# Editing a minibinder against a DUF3617 family protein

The target is a DUF3617 family protein from Alphaproteobacteria.

Target sequence: MRILPPFALLSAALAWPAVSQAPGPLGAVERGQWELRSGDSPAGTVCLGDPFLLAQPQHGPQACTHEVISSDAHSVTVNYVCPGVGRGRTVLRVETPRLVQIDSQGLHNGTPFALRAQARKIGAC

Starting binder: QKPGERVFYLKAPAIGGINPHKIVYDMKKDEFRVYLIISPTSEKFLFIITKEEFEEILENNDVVEQ

Predicted starting complex, target first:
């Protein structure tokens, strides 16, 4: 008489994607296709799922770590590190769920940068 | 140049650029401050870097001490 061992397979109770809850105003930021602009010039597009991706426009969609260092009703200040590439500090000002002002500064491949951009949702990905 | 500070400029590109960044080493605080140069009379503090990061900047850029 043989009793099959119970399948303890579904212990992965946290099948949630690793989307950390966005703090404060970043929680209102919509997913979708976003356009970045610097002044009047287009600076690229991004398919935005994780709003923290807006904190690293100089580094693009590569994997980086993020730390919120302050937050208020409309803005979030984020430190980010992209191992082997650089780091930055970014202020994200959420004007609407579809419009974010970006002020980012740091180091990219051993060179300092400072950029200011506007991110606007333009549609679905 | 203030006493106790050393000032470094990143050289502009050869074609008519300006020096967009300077770095001030504060000897009392042992601290490297990075500035964006906006105009001959205006600058914006950006961030503080480590000595290792400053050395990386020296390796990757043309830098002149004032």
């Amino acid at each position: 008489m043989r009793i099959l061992p119970p399948f303890a397979l579904l212990s992965a109770a946290l099948a949630w994607p690793a989307v950390s809850q966005a703090p404060g105003p970043l929680g209102a930021v919509e997913r979708g296709q976003w356009e970045l602009r610097s002044g009047d010039s287009p600076a690229g597009t991004v398919c935005l799922g994780d709003p923290f991706l807006l904190a690293q426009p100089q580094h693009g969609p590569q994997a980086c770590t993020h730390e919120v260092i302050s937050s208020d009703a409309h803005s979030v200040t984020v430190n980010y590190v992209c191992p082997g590439v650089g780091r930055g500090r970014t202020v994200l000002r959420v004007e609407t769920p579809r419009l974010v002002q970006i002020d980012s500064q740091g180091l990219h491949n051993g060179t300092p940068f400072a950029l200011r951009a506007q991110a606007r949702k333009i549609g679905a990905c | 140049q203030k006493p106790g500070e050393r000032v470094f400029y990143l050289k502009a590109p050869a074609i008519g650029g300006i020096n967009p960044h300077k770095i001030v080493y504060d000897m009392k605080k042992d601290e490297f401050r990075v500035y964006l140069i906006i105009s001959p009379t205006s600058e914006k503090f950006l961030f503080i870097i480590t000595k290792e990061e400053f050395e990386e900047i020296l390796e990757n850029n043309d830098v002149v001490e004032q």

All structures and binding outcomes here are computed predictions, and none has been measured.

## Round 1: L36A+F47P

With L36A+F47P, predicted affinity falls sharply, so the starting design remains the baseline. F47, on binder strand 4, lies against target Q105, G106 and L107, whereas proline reaches only Q105. Neighboring binder L46 also loses its backbone hydrogen bond to Q105, plausibly because proline distorts the strand. Binder position 36 only grazes the target either way.

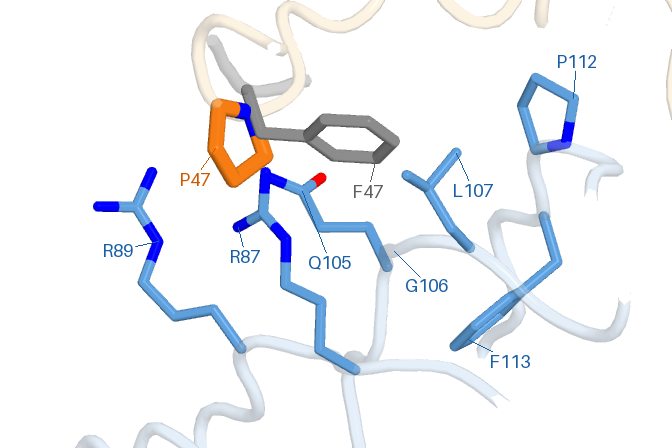
F47P near target Q105, G106 and L107, with the old side chain gray, the new one orange and target residues blue. Here and below, any dashes link polar atoms that lie close in one sampled model; the text follows the consensus of the predictions, so the two can differ.

## Round 2: H21F+T41K

H21F+T41K ranks better and becomes the baseline. On binder strand 2, H21 contacts only target P112, while phenylalanine also reaches G106 and L107 as the pose shifts. A nonpolar ring probably suits this hydrophobic patch. Binder loop position 41 has no steady contact before or after, though the two edits are not tested separately.

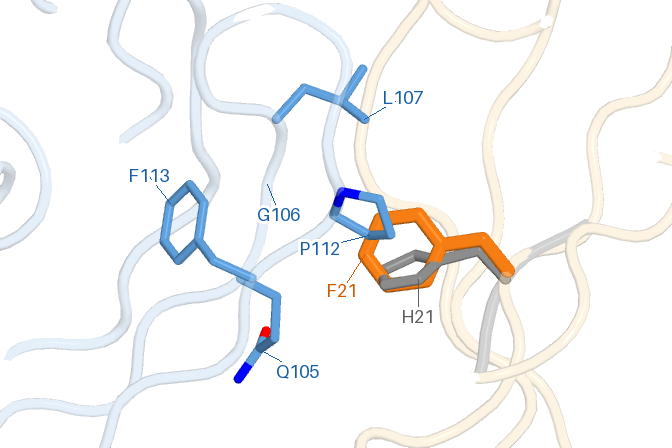
H21F near target G106, L107 and P112, with the old binder laid onto the new pose.

## Round 3: G16S+I48E

G16S+I48E brings a predicted gain, and both edits carry forward. Their own contacts do not explain it: binder loop position 16 makes no lasting contact, and position 48 keeps its backbone hydrogen bond to target R87. The pose shifts again, however. Binder F21 trades target G106 for F113, and binder K44 exchanges a hydrogen bond to Q105 for a salt bridge with D103, while nearing the target's like-charged R116.

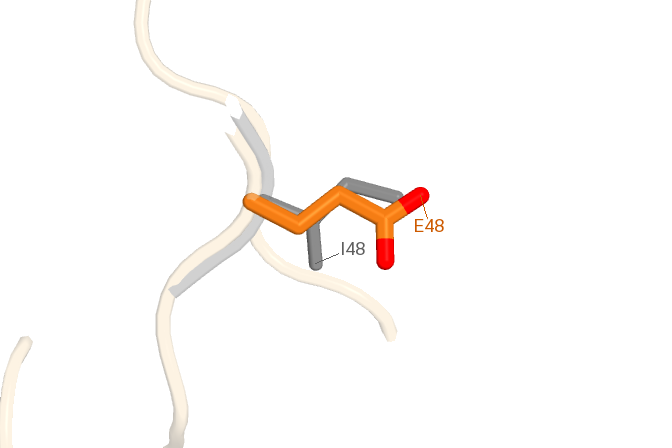
I48E, with the old binder laid onto the new pose and no target residue close enough to draw.

## Round 4: I15P+P20H+F47M

The I15P+P20H+F47M design is predicted to bind more tightly and takes over as the baseline. Unlike isoleucine, P15 in the binder loop rests against target S38 and L115. M47 keeps the contacts with target G106 and L107, while position 20 remains unengaged. Binder N19 gains a hydrogen bond to the target's A114 backbone, and K44 regains one to Q105. The broader interface may explain the gain, but no single edit can take the credit.

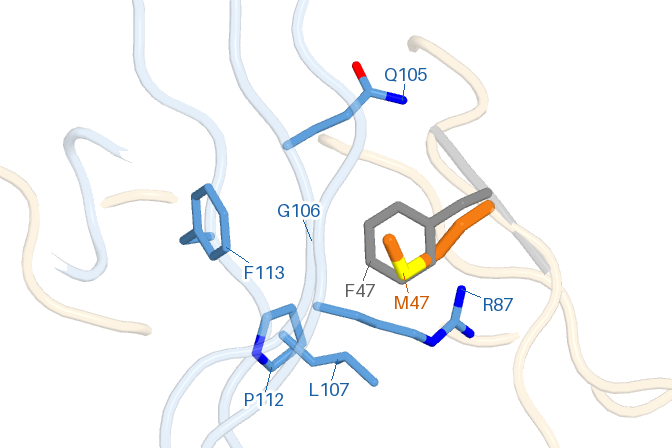
F47M beside target Q105, G106 and L107.

## Round 5: F21L+N60P

Predicted binding is far weaker with F21L+N60P, and the baseline stands. The variant cannot be placed reliably on the target, so its contacts are unknown. Leucine may fail to replace the F21 ring against target P112 and F113, or proline may disturb the binder helix where N60 skims target N109 to T111.

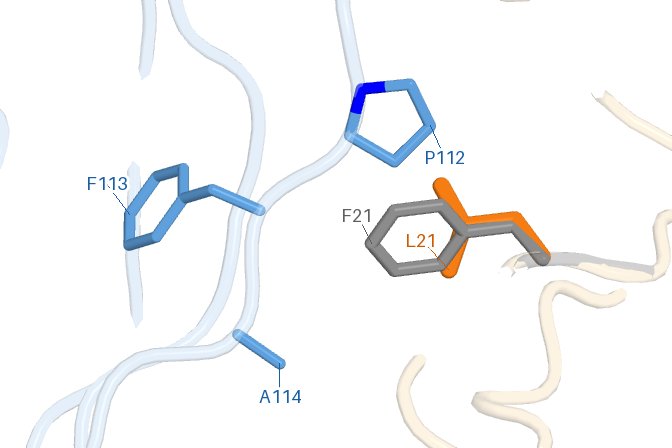
F21L near target P112, F113 and A114, with the variant laid onto the earlier design's pose.

## Round 6: K44H+L46N

K44H+L46N gives a predicted loss and is dropped. Histidine, shorter than lysine and mostly uncharged, loses both the salt bridge with target D103 and the hydrogen bond to Q105. Binder N46 preserves the backbone bond to Q105 but not leucine's packing there. New contacts from binder F45 to D103 and Q105 apparently do not compensate.

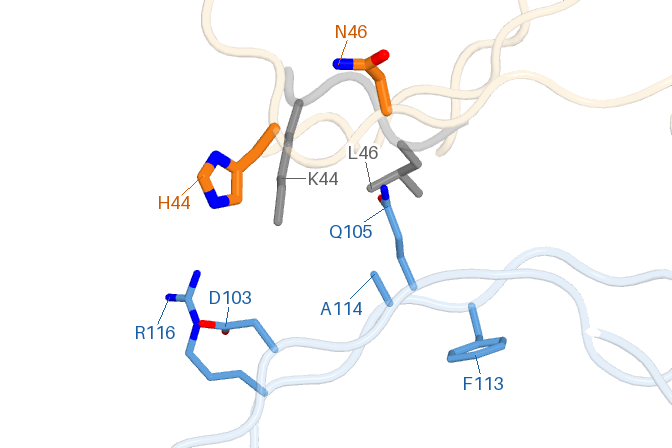
K44H+L46N near target D103, Q105 and A114.

## Round 7: F45Y+E48Q

After F45Y+E48Q, predicted affinity is about the same, and the baseline is retained. Either ring at binder position 45 only brushes target Q105. Position 48 bonds to target R87 through its backbone, which may be why removing its charge matters so little.

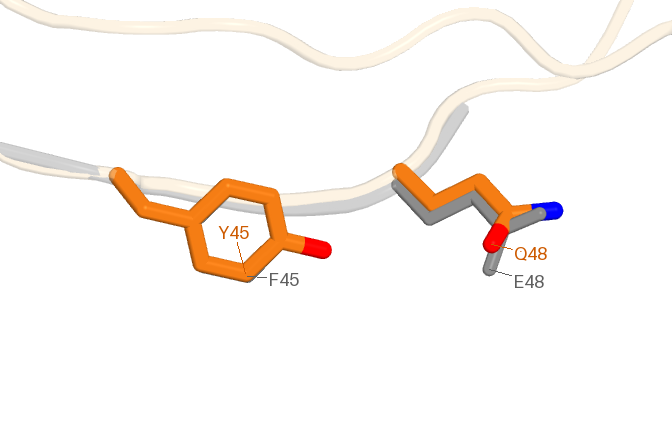
F45Y+E48Q, with no target residue near enough to show.

## Round 8: M47L+I57K

M47L+I57K ranks worse and is not kept. Leucine touches target G106 but misses L107, perhaps because it lacks methionine's reach. On the binder helix, K57 swaps nonpolar contact with target P112 for a hydrogen bond to the G110 backbone. Binder N19 and L36 also lose hold of target A114, and binder E53 no longer lies against L107.

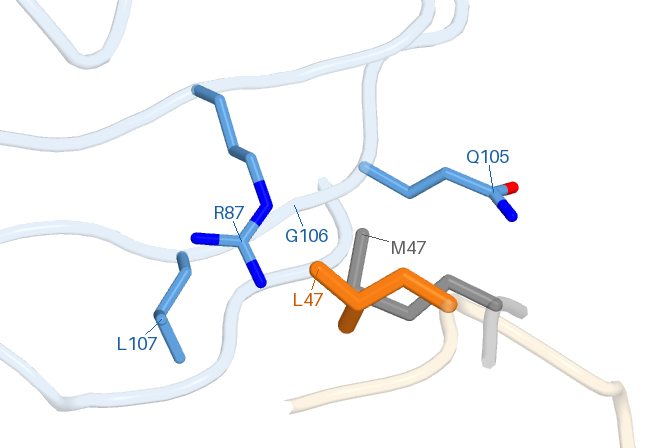
M47L beside target G106 and L107.

## Round 9: K44Y+I49Y

K44Y+I49Y produces a large predicted loss, leaving the baseline in place. On binder strand 4, Y49 gains contact with target G106, L107 and P112, including a hydrogen bond to the G106 backbone. But Y44 gives up lysine's bonds to target D103 and Q105, and binder N19, V34 and L36 lose contacts too. The bulky Y49 may be winning its contacts at the expense of the surrounding fit.

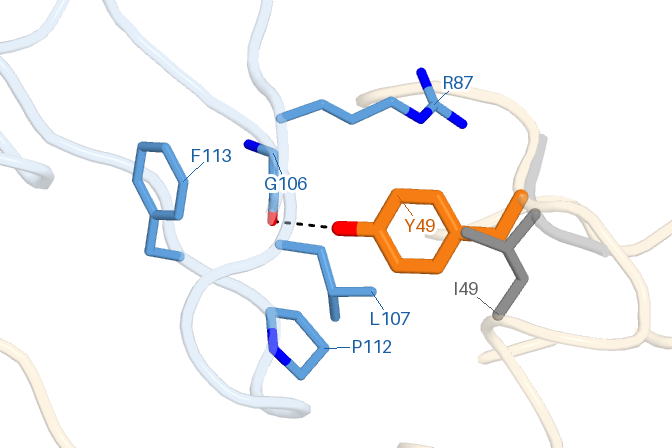
I49Y near target G106, L107 and P112.

## Round 10: M47S+I57K

With M47S+I57K, the binder is predicted to bind far more weakly, and both edits are discarded. No dependable pose emerges. The baseline uses M47 to cover target G106 and L107, and I57 to cover P112. This variant differs from that of round 8 only at position 47, suggesting that small, polar serine serves there even less well than leucine.

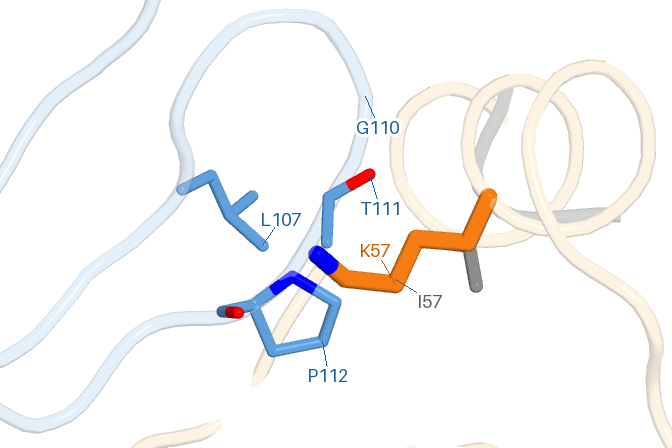
I57K near target L107, G110 and P112, with the variant laid onto the earlier design's pose.

## Round 11: E48R+E56N

E48R+E56N ranks about level with the baseline, which stays. Even with its charge reversed, binder position 48 keeps the backbone hydrogen bond to target R87, so its side chain seems to matter little. On the helix, N56 has looser contact with target G110 than glutamate does, at no evident cost.

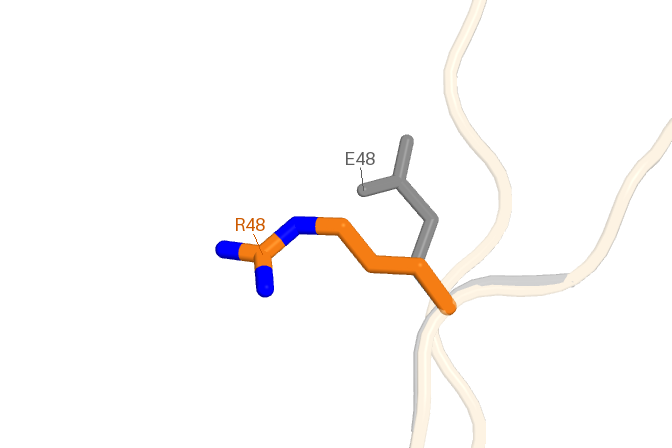
E48R, with no target residue within drawing distance.

## Round 12: M47A+E48Q+E53M

Predicted affinity falls steeply with M47A+E48Q+E53M, so none carries forward. Alanine loses contact with target G106 and L107. On the binder helix, M53 touches target R87 and L107 but cannot form glutamate's salt bridge with R87. Binder Q48 loses its backbone bond to R87 as well. Since that bond survives E48Q in round 7, the other two edits are the likelier causes.

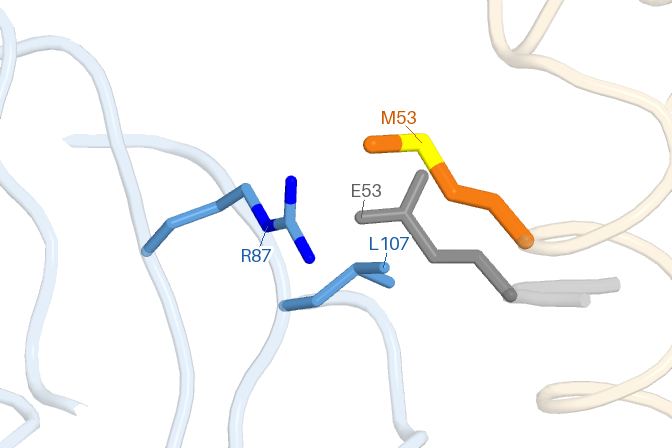
E53M beside target R87 and L107.

## Round 13: A12F+E56D

A12F+E56D leaves predicted binding essentially unchanged and is not adopted. F12, on binder strand 1, settles against target T111, which alanine only grazes, while the shorter D56 eases away from target G110. These changes may both be minor, or they may cancel.

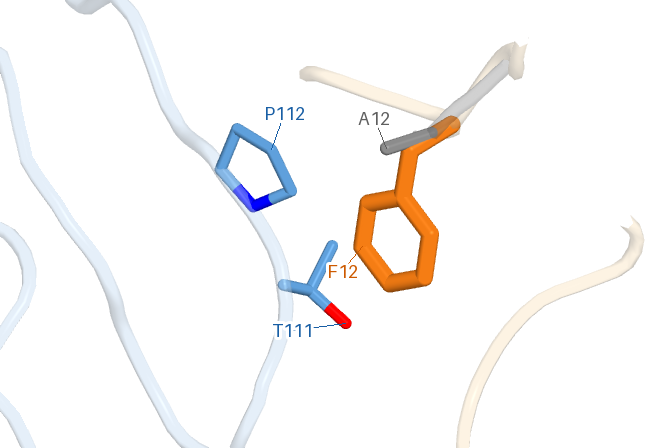
A12F beside target T111 and P112.

## Round 14: L10Y+I49L

L10Y+I49L ranks far worse, and the baseline holds. Y10, on binder strand 1, keeps target P112 and adds T111, while L49 sits more firmly against target L107. The only contact lost is the packing of binder N61 against T111, so the contacts do not account for a drop this large.

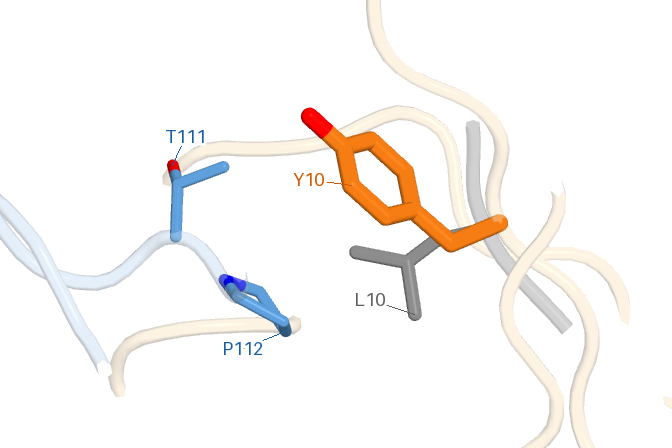
L10Y near target T111 and P112.

## Round 15: L46R+E56D

Predicted binding is weaker for L46R+E56D, and the pair is set aside. Binder R46 retains leucine's contacts with target Q105, but nearby K44 loses its bonds to target D103 and Q105, and binder V34 leaves P112. A second positive charge may displace the lysine. E56D again loosens contact with target G110, but its apparent tolerance in round 13 points toward L46R.

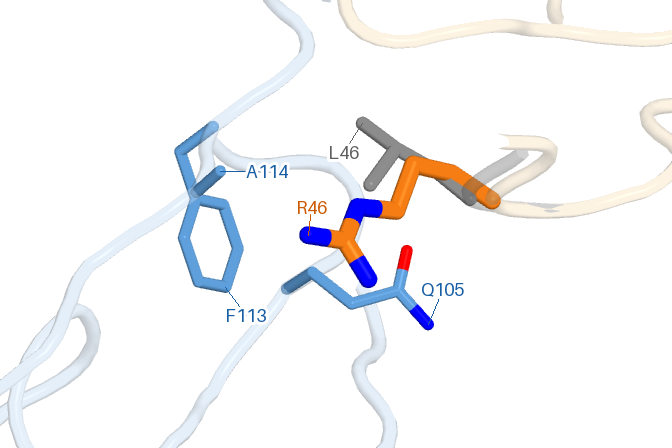
L46R near target Q105, F113 and A114.

## Round 16: L36S+K44P+E53A

Under L36S+K44P+E53A, predicted affinity falls, and the baseline is unchanged. Each edit removes something: S36 on binder strand 3 loses target A114, P44 loses target D103 and Q105, and A53 loses the salt bridge with target R87 and most contact with L107. Binder E48 also loses its backbone bond to R87. Any of these could contribute.

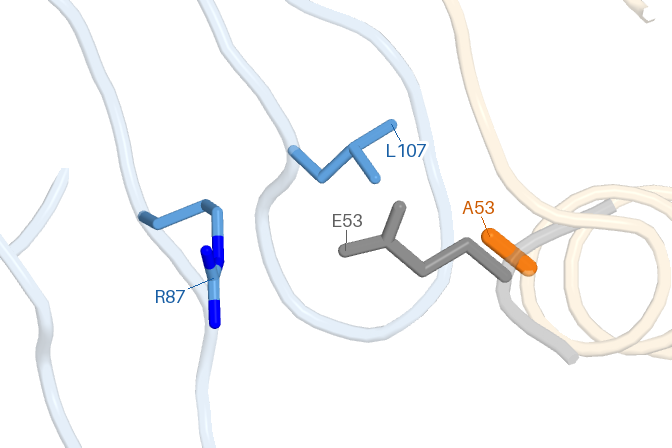
E53A beside target R87 and L107.

## Round 17: P15E+E56S

P15E+E56S yields neither a clear predicted gain nor a loss, so the baseline remains. In the binder loop, E15 keeps target S38 but lets go of L115, and on the helix S56 only skims target G110. Both diminished contacts therefore look dispensable.

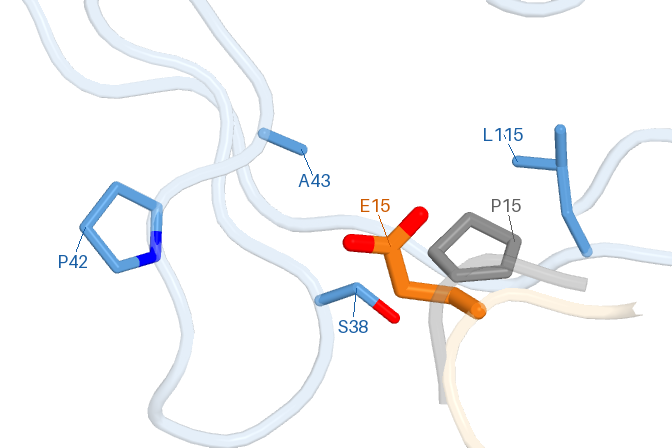
P15E near target S38 and L115.

## Round 18: A12V+S16G+E56D

A12V+S16G+E56D ranks about the same and is not carried forward. Binder V12 meets target T111, G16 brushes target S41 instead of S38, and D56 draws back from target G110. Elsewhere, binder F21 gains A114 while V34 loses P112. Restoring glycine with so little effect hints that G16S is not essential to the predicted gain in round 3.

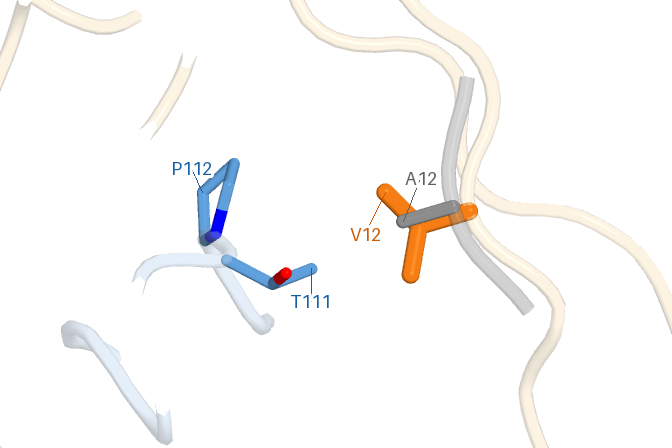
A12V beside target T111 and P112.

## The final design

The best design is the baseline from round 4, carrying I15P+G16S+P20H+H21F+T41K+F47M+I48E. It ranks far better than the start, and its interface is predicted with confidence.

Final binder: QKPGERVFYLKAPAPSGINHFKIVYDMKKDEFRVYLIISPKSEKFLMEITKEEFEEILENNDVVEQ

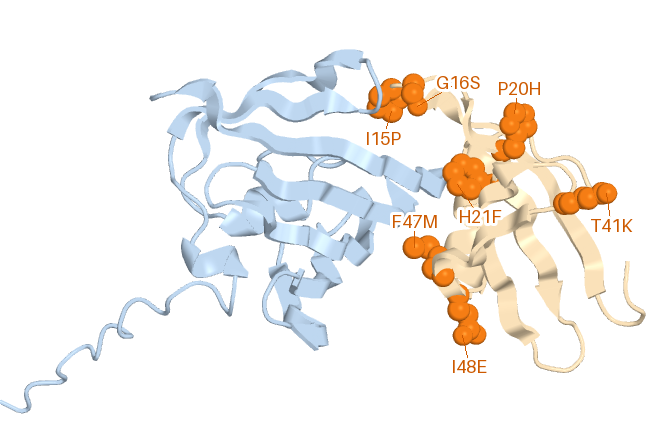
The whole final complex, with the target pale blue, the binder pale orange and side chains that differ from the start as orange spheres.

## What this target wants

The predictions favor nonpolar cover over target G106, L107, P112 and F113. The binder supplies it with an aromatic ring at position 21, a long hydrophobic side chain such as methionine at 47, and aliphatic L10, V34 and I57. Beside these, binder L36 and N19 hold target A114, and binder N61 hydrogen bonds to G110 and T111.

They also favor complementary charges: lysine at binder position 44 for target D103, and glutamate at 53 for target R87. Binder strand 4 adds backbone hydrogen bonds from L46 to target Q105 and from position 48 to R87. Binder positions 12, 15, 16, 45, 48 and 56 appear tolerant of the alternatives tried.

Because the edits come in groups, what to avoid is an inference. The predictions disfavor designs with proline in strand 4 or at helix position 60, shorter side chains at 47, leucine at 21, or polar residues at 46 or 57, and those that replace K44 or E53. Designs altered at binder positions 10 or 49 also rank far worse despite added contacts, so a new contact seems worthwhile only when the existing fit survives.